Client: Which surface of the target does the binder cover?

Consultant: A helical face of the lysozyme inhibitor LprI-like N-terminal domain-containing protein from Cyanophyceae. Every structure and binding outcome here is computed, and none is measured.

Client: The target sequence, possibly one domain of the protein, is MQLAQNPNCNNPQTQSEMNICASIAYQNADRKLNQVYRQLLPKLSAARKQKLISAQQAWIKFRDSSCEFERSAFEGGSIAPMIYSNCLAAVTEQRTKDLRRYLEDSDL

The starting nanobody is QVQLQESGGGLVQPGGSLRLSCAASGSISSLYYNGWYRQPPGKQREWVATIITEDNIDYADSVKGRFAISRDNAKNTVYLQMNDLKPEDTAVYYCNAMSMSDDSWGQGTQVTVSS

Folding the sequences together gives this model.
């Protein structure tokens, strides 16, 4: 008996594979966010650092609530995990763009 | 998502010291930033200290010079050394572990500074 491997996400064939691929897309988005944030925080003053940390804490609550709202339209359906993961990925990608703009701002 | 448990609170007289501990169920190393917050009686929770790395530590003005945050990655534990305690330090103290996508909180430990 062998654990299932990650599917080929260029061409997923089943809802289960699509759910896994959406989860992988979120994981990749999360990793990119972490990379930008790790570069940005050390460049900020103590006061601004705490403000960004607070904003990120609020953003996590926003992301989770927004994506639960989207998922709830498909409660109990096999597609629900994919809807949730795609939402997490999209919201996370937008946050990464926002943070990347901060990192590129010379007025840090 | 990590699970956090605080310990080390208690009753202490003004001028005394306490060391709070926060045990984590998983790694709290370079992927997580750690903080301590407190909620005084009848007030909103307020920030106390943050450790991002050993060289990147910040404190609220009200505790600078009296409190020290540290982290032992081998034990997955965060500490808050509180010295020269004052009645205004009376609060429930909460440990926080934060990554970019995870914001985890402990249940809190009571610190009471009273004659």
């Amino acid at each position: 008996m062998q654990l299932a491997q990650n599917p080929n996400c260029n061409n997923p064939q089943t809802q289960s594979e699509m759910n896994i691929c959406a989860s992988i897309a979120y994981q990749n988005a999360d990793r990119k966010l972490n990379q930008v944030y790790r570069q940005l925080l050390p460049k900020l003053s103590a006061a601004r650092k705490q403000k960004l940390i607070s904003a990120q804490q609020a953003w996590i609550k926003f992301r989770d609530s927004s994506c639960e709202f989207e998922r709830s339209a498909f409660e109990g359906g096999s597609i629900a995990p994919m809807i949730y993961s795609n939402c997490l990925a999209a919201v996370t990608e937008q946050r990464t763009k926002d943070l990347r703009r901060y990192l590129e701002d010379s007025d840090l | 998502q990590v699970q956090l448990q605080e310990s080390g609170g208690g009753l202490v007289q003004p001028g005394g010291s306490l060391r709070l501990s926060c045990a984590a169920s998983g790694s709290i190393s370079s992927l997580y930033y750690n903080g301590w917050y407190r909620q005084p009686p009848g007030k909103q929770r307020e920030w106390v200290a943050t450790i991002i790395t050993e060289d990147n530590i910040d404190y609220a003005d009200s505790v600078k010079g009296r409190f020290a945050i540290s982290r032992d990655n081998a034990k997955n534990t965060v500490y808050l050394q509180m010295n020269d305690l004052k009645p205004e330090d009376t609060a429930v103290y909460y440990c926080n572990a934060m990554s970019m996508s995870d914001d985890s909180w402990g249940q809190g430990t009571q610190v009471t500074v009273s004659s």

Numbering runs sequentially along each chain, with no antibody scheme. What is the verdict on the first design, S30K/N56M, in the binder's CDR1 and CDR2?

Consultant: The starting nanobody has no reliable pose, so neither old residue has known partners. The prediction is detrimental. This design also lacks a dependable pose, leaving no contacts to explain the loss.

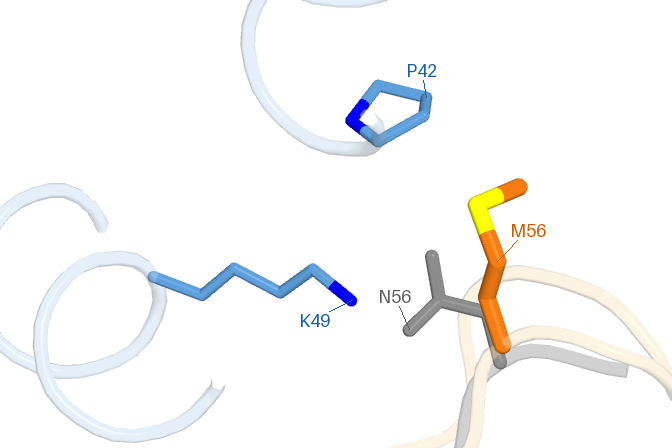
N56M near target P42 and K49, with the old side chain gray, the new one orange and target residues blue. Each close-up shows one of several predicted models, with close polar atoms joined by dashes; the text counts only contacts that most of the models share.

Client: Is Y33E/S101P, in CDR1 and CDR3, harmful or helpful?

Consultant: Neither old residue can be placed against the target. The pair is predicted to be harmful, and the pose stays uncertain. Proline may restrict the loop, but its effect cannot be separated from the glutamate's.

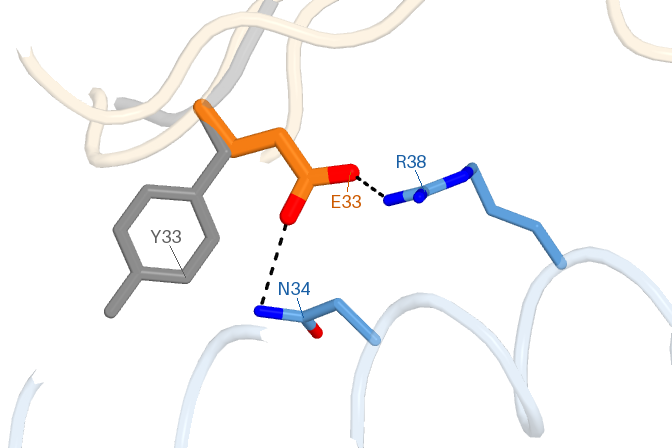
Y33E near target N34 and R38, with the old binder laid onto the new pose.

Client: What happens to binding with M98T, in CDR3?

Consultant: M98 has no established contacts, and predicted binding stays put. The shorter, more polar threonine leaves the pose unresolved.

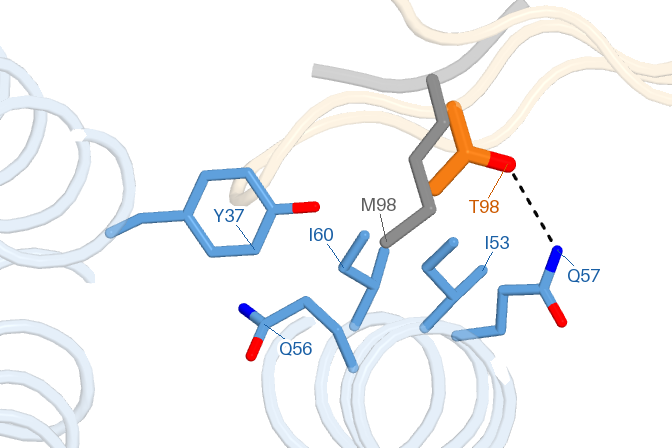
M98T near target Y37, I53, Q56, Q57 and I60.

Client: And the verdict on S101T?

Consultant: The serine's partners are likewise unknown. The prediction is neutral: threonine keeps the hydroxyl and adds a methyl group, but no trustworthy pose emerges.

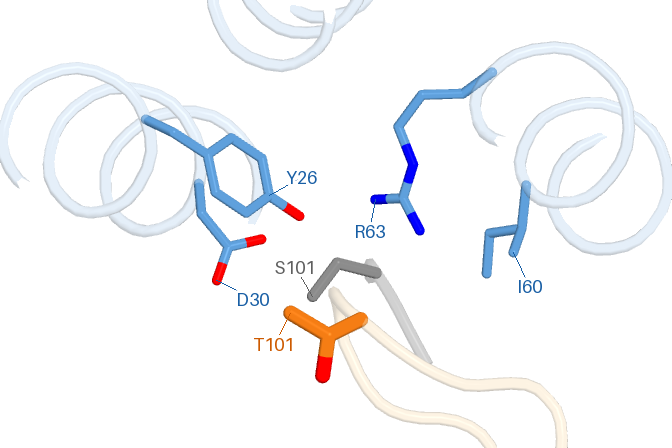
S101T near target Y26, D30, I60 and R63.

Client: Does N56Q/S101E harm or help?

Consultant: It lengthens an amide in CDR2 and adds an acid in CDR3, both at positions without known contacts. It is predicted to harm, for reasons the still uncertain pose cannot reveal. The starting nanobody remains the best design so far.

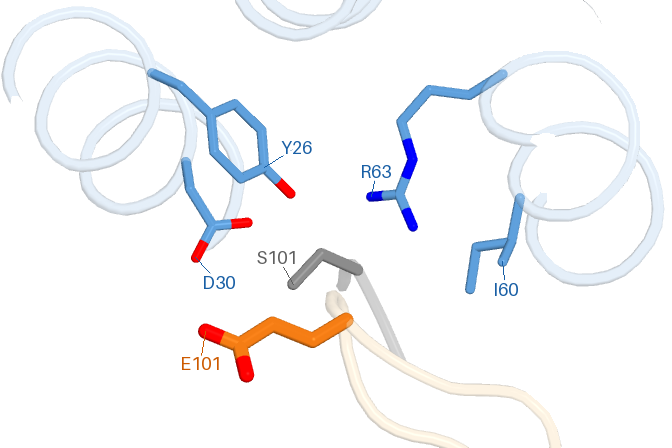
S101E near target Y26, D30, I60 and R63.

Client: What happens to binding with M100G/D103N, both in CDR3?

Consultant: Neither old residue has defined partners. Predicted binding goes up sharply, and a credible pose appears. The backbone of G100 hydrogen bonds to target N34 and Q56, while N103 rests against target Q57. Losing the methionine side chain may let the loop lie close to the helices, and removing a negative charge may help too, though neither replacement is isolated. This becomes the best design so far.

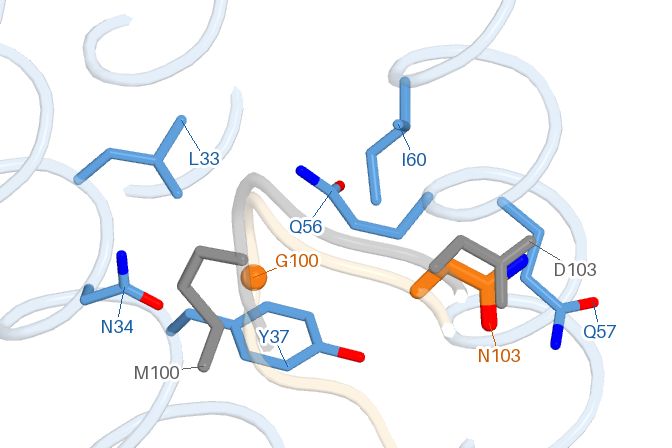
M100G/D103N near target L33, N34, Y37, Q56, Q57 and I60.

Client: What is the verdict on L31K, in CDR1?

Consultant: L31 makes no lasting contact with the target. The prediction is neutral. Lysine finds no steady partner either, which probably explains the tolerance, although some contacts shift elsewhere. It is not carried forward.

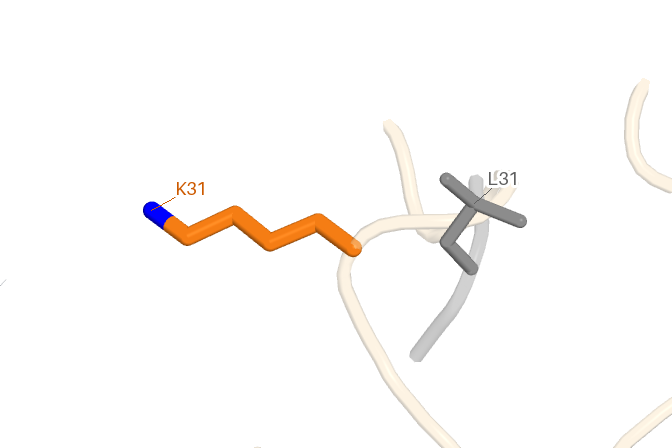
L31K, with the old binder laid onto the new pose and no target residue close enough to draw.

Client: Is D58M/M98Q harmful or helpful?

Consultant: In CDR2, D58 lies against target A46 and forms a salt bridge with target K49, while M98 packs against target Q56 and Q57. The pair is predicted to be neither, and is left behind. M58 contacts A46 and K49, Q98 meets target I53, and the binder's framework Y37 gains a hydrogen bond to Q57. The salt bridge seems dispensable here, perhaps because the new contacts compensate.

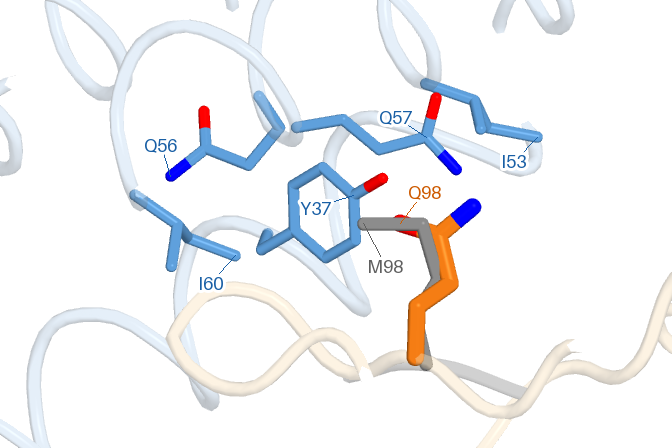
M98Q near target Y37, I53, Q56, Q57 and I60.

Client: What happens to binding with N56K/G100D?

Consultant: N56 touches target P42 and hydrogen bonds to its backbone and to target K49. G100 makes the backbone bonds to target N34 and Q56. Predicted binding drops sharply, and the pose is no longer reliable. Lysine could repel K49, and aspartate could crowd the space where glycine fits, so either may be responsible.

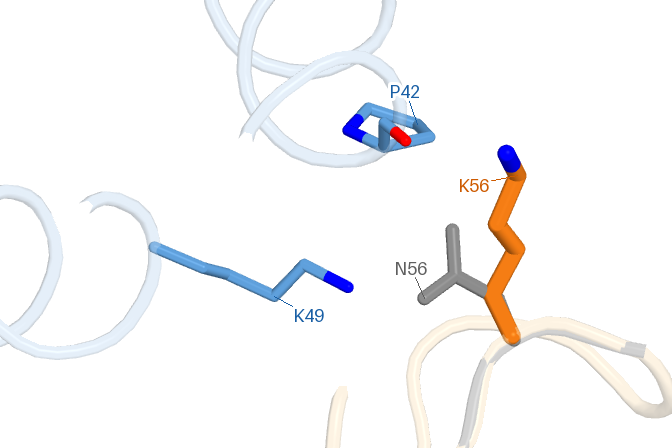
N56K near target P42 and K49, with the variant laid onto the earlier design's pose.

Client: What is the verdict on Y33E alone?

Consultant: Y33 sits against the hydrophobic target residues L41 and I53. The prediction is beneficial. E33 packs against target Y37, hydrogen bonds to it and forms a salt bridge with target R38. These polar contacts seem to outweigh losses elsewhere, including binder N56's hold on target P42. The earlier loss with Y33E came alongside S101P, in a binder without a settled pose. Y33E joins the best design so far.

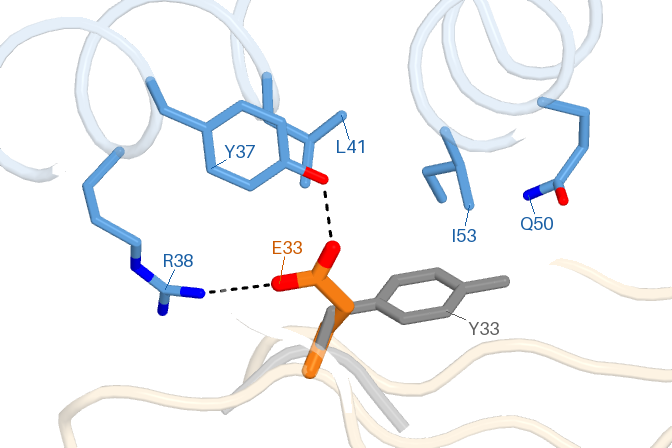
Y33E near target Y37, R38, L41, Q50 and I53.

Client: Does S30G/S101N harm or help?

Consultant: S30 only grazes target R38. S101 hydrogen bonds to target D30 and N34, and through its backbone to target R63. The pair is predicted to do great harm. Yet N101 keeps those bonds and G30 still grazes R38, so the contacts do not explain the loss. Glycine might loosen CDR1, or asparagine might fit less comfortably.

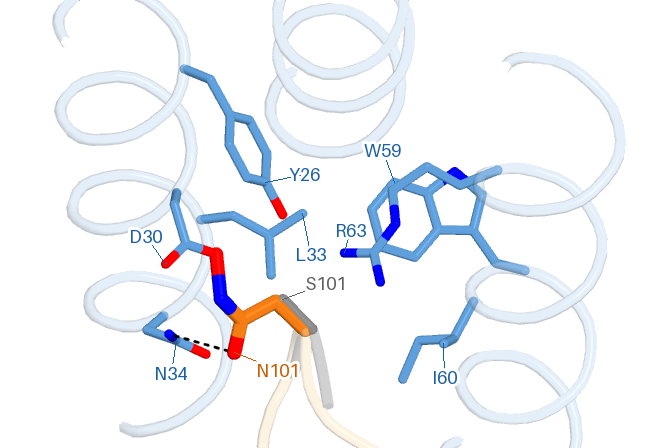
S101N near target Y26, D30, L33, N34, W59, I60 and R63.

Client: What happens to binding with L31F/S101T?

Consultant: L31 now brushes target R38, and S101 has the bonds just described. Predicted binding goes up. F31 still only brushes R38, while T101 keeps the serine's bonds and adds packing against target D30, L33 and W59. In CDR1, S30 gains a backbone bond to R38 and Y32 meets target Y37, though binder D102 comes close to the like-charged D30.

Threonine's methyl plausibly fills space beside L33 and W59, an opportunity it may have lacked before the pose settled. F31 could also contribute by shaping CDR1. Both enter the best design so far.

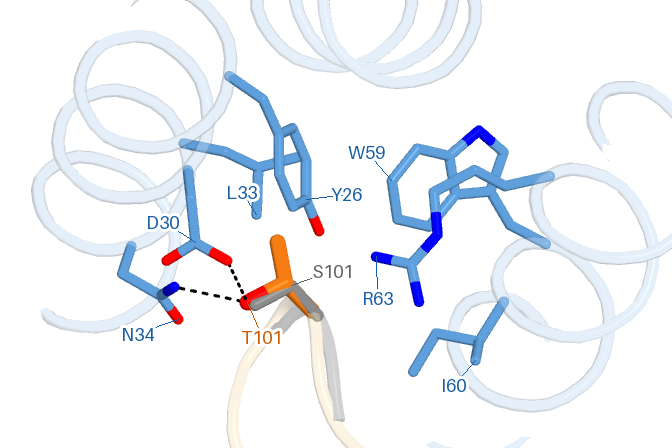
S101T near target Y26, D30, L33, N34, W59, I60 and R63.

Client: What is the verdict on S30F/N96Q?

Consultant: S30 has its backbone bond to target R38, and N96, in CDR3, is in marginal contact with target Q57. The prediction is detrimental. F30 loses that bond, Q96 adds nothing, and binder N103 comes away from target I60. The larger side chains may nudge the loops out of place.

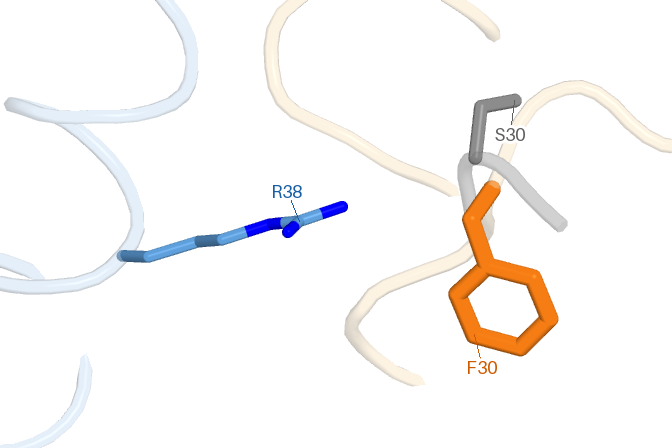
S30F near target R38.

Client: Is M98Y/T101L harmful or helpful?

Consultant: M98 lies against target I53, Q56 and Q57, while T101 combines hydrogen bonding with packing around target D30. The pair is predicted to be very harmful, leaving no dependable pose. Leucine has no hydroxyl to offer target D30 and N34, and tyrosine may be too bulky, but their effects cannot be separated.

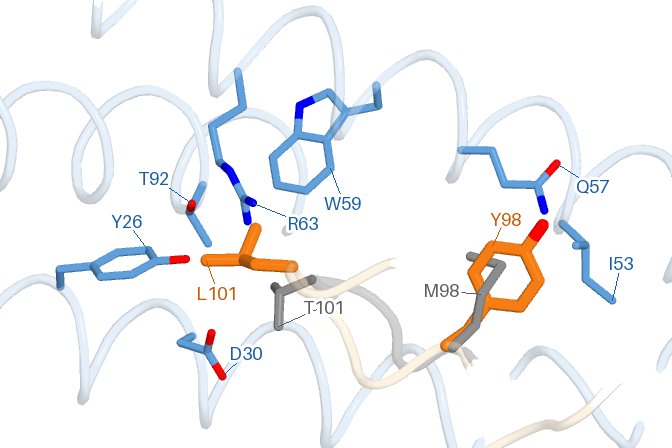
M98Y/T101L near target Y26, D30, I53, Q57, W59, R63 and T92, with the variant laid onto the earlier design's pose.

Client: What happens to binding with M98F/S99L?

Consultant: M98 has that same packing, and its neighbor S99 lightly touches target N34, Y37 and I60. Predicted binding falls steeply. F98 contacts target Y37 and I53 but leaves Q56 and Q57, and L99 presses against N34. Binder S30 and Y32 lose their hydrogen bonds to target R38, suggesting that added bulk in CDR3 disturbs how CDR1 sits.

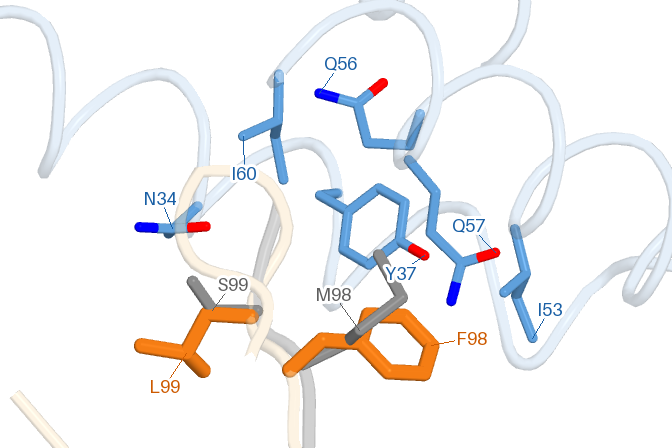
M98F/S99L near target N34, Y37, I53, Q56, Q57 and I60.

Client: What is the verdict on D58G/T101K?

Consultant: D58 contacts target A46 and K49, and T101 bonds to target D30, N34 and R63. The prediction is strongly detrimental, and the pose shifts. G58 has no steady partner, while K101 merely rests against D30, forming no salt bridge despite the opposite charges. Weakening both ends of the interface at once probably accounts for the loss.

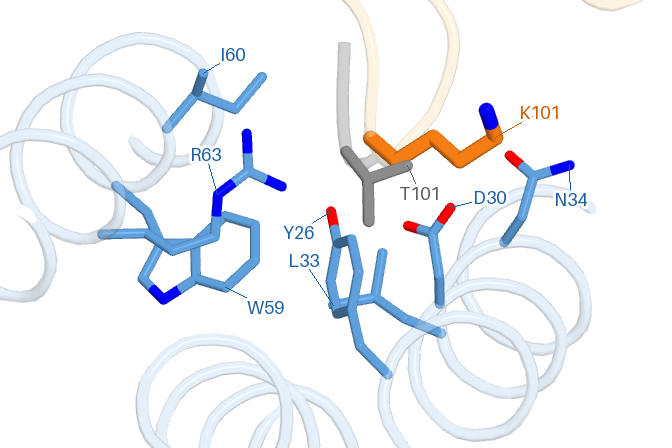
T101K near target Y26, D30, L33, N34, W59, I60 and R63.

Client: Does F31Y/M98E harm or help?

Consultant: F31 skims target R38, and M98 packs against target I53, Q56 and Q57. The pair is predicted to do substantial harm. Y31 contacts target N34. E98 hydrogen bonds to target Y37 and stays against Q57, but leaves I53 and Q56, and binder N103 loses target I60. A charge may be costly in this partly hydrophobic spot, though Y31 could share the blame.

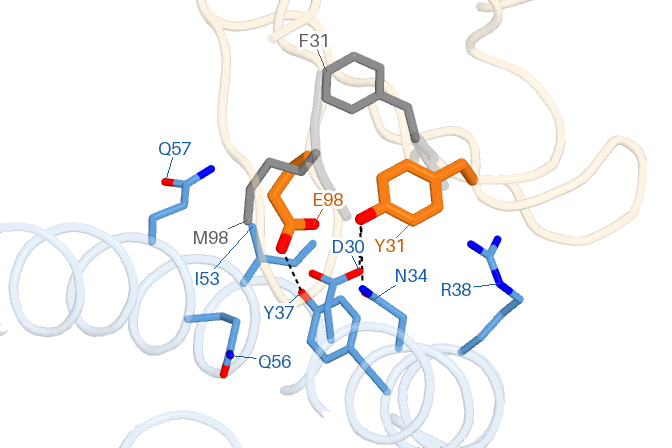
F31Y/M98E near target D30, N34, Y37, R38, I53, Q56 and Q57.

Client: Which design is best overall?

Consultant: The one carrying L31F/Y33E/M100G/S101T/D103N, which has a confidently modelled interface and is predicted to bind far better than the start. Its sequence is QVQLQESGGGLVQPGGSLRLSCAASGSISSFYENGWYRQPPGKQREWVATIITEDNIDYADSVKGRFAISRDNAKNTVYLQMNDLKPEDTAVYYCNAMSGTDNSWGQGTQVTVSS

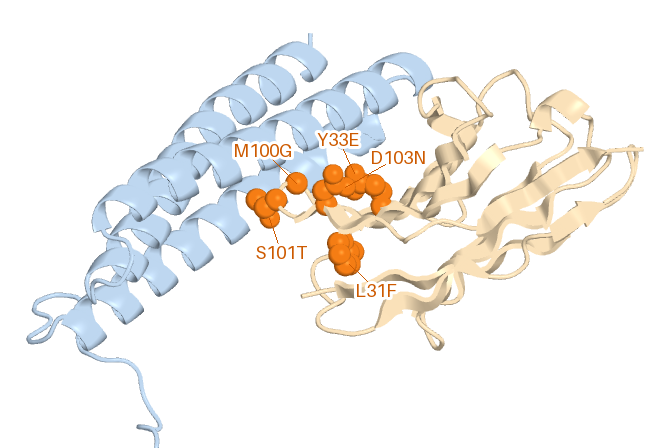
The whole final complex, with the target pale blue, the binder pale orange and side chains that differ from the start as orange spheres.

Client: So what does this target want from a binder?

Consultant: The predictions favor a CDR3 that lies close to the helices. That means glycine at 100, with its backbone bonded to target N34 and Q56, and threonine at 101, bonding to target D30 and N34 while packing against L33 and W59. Flexible methionine suits 98, against target I53, Q56 and Q57, although glutamine is tolerated alongside D58M. Neutral asparagine at 103 rests on target I60.

In CDR1, they favor glutamate at 33, the only replacement to improve predicted binding by itself. In the final model it bonds to target Y37 and packs against Y37 and L41, without the earlier salt bridge to R38. Binder S30 and Y32 hold R38, with the aromatic Y32 also covering target Y37, L41 and P42.

Around target K49, the model has hydrophobic I52, polar N56 and acidic D58 from the binder, whose W47 and T50 bond to target Q50.

The predictions argue against aromatic or acidic residues at 98, added bulk at 99 or 100, anything larger than threonine at 101, lysine at 56, glycine at 58 and replacing S30. These warnings all come from paired replacements, so each is tentative for its own position.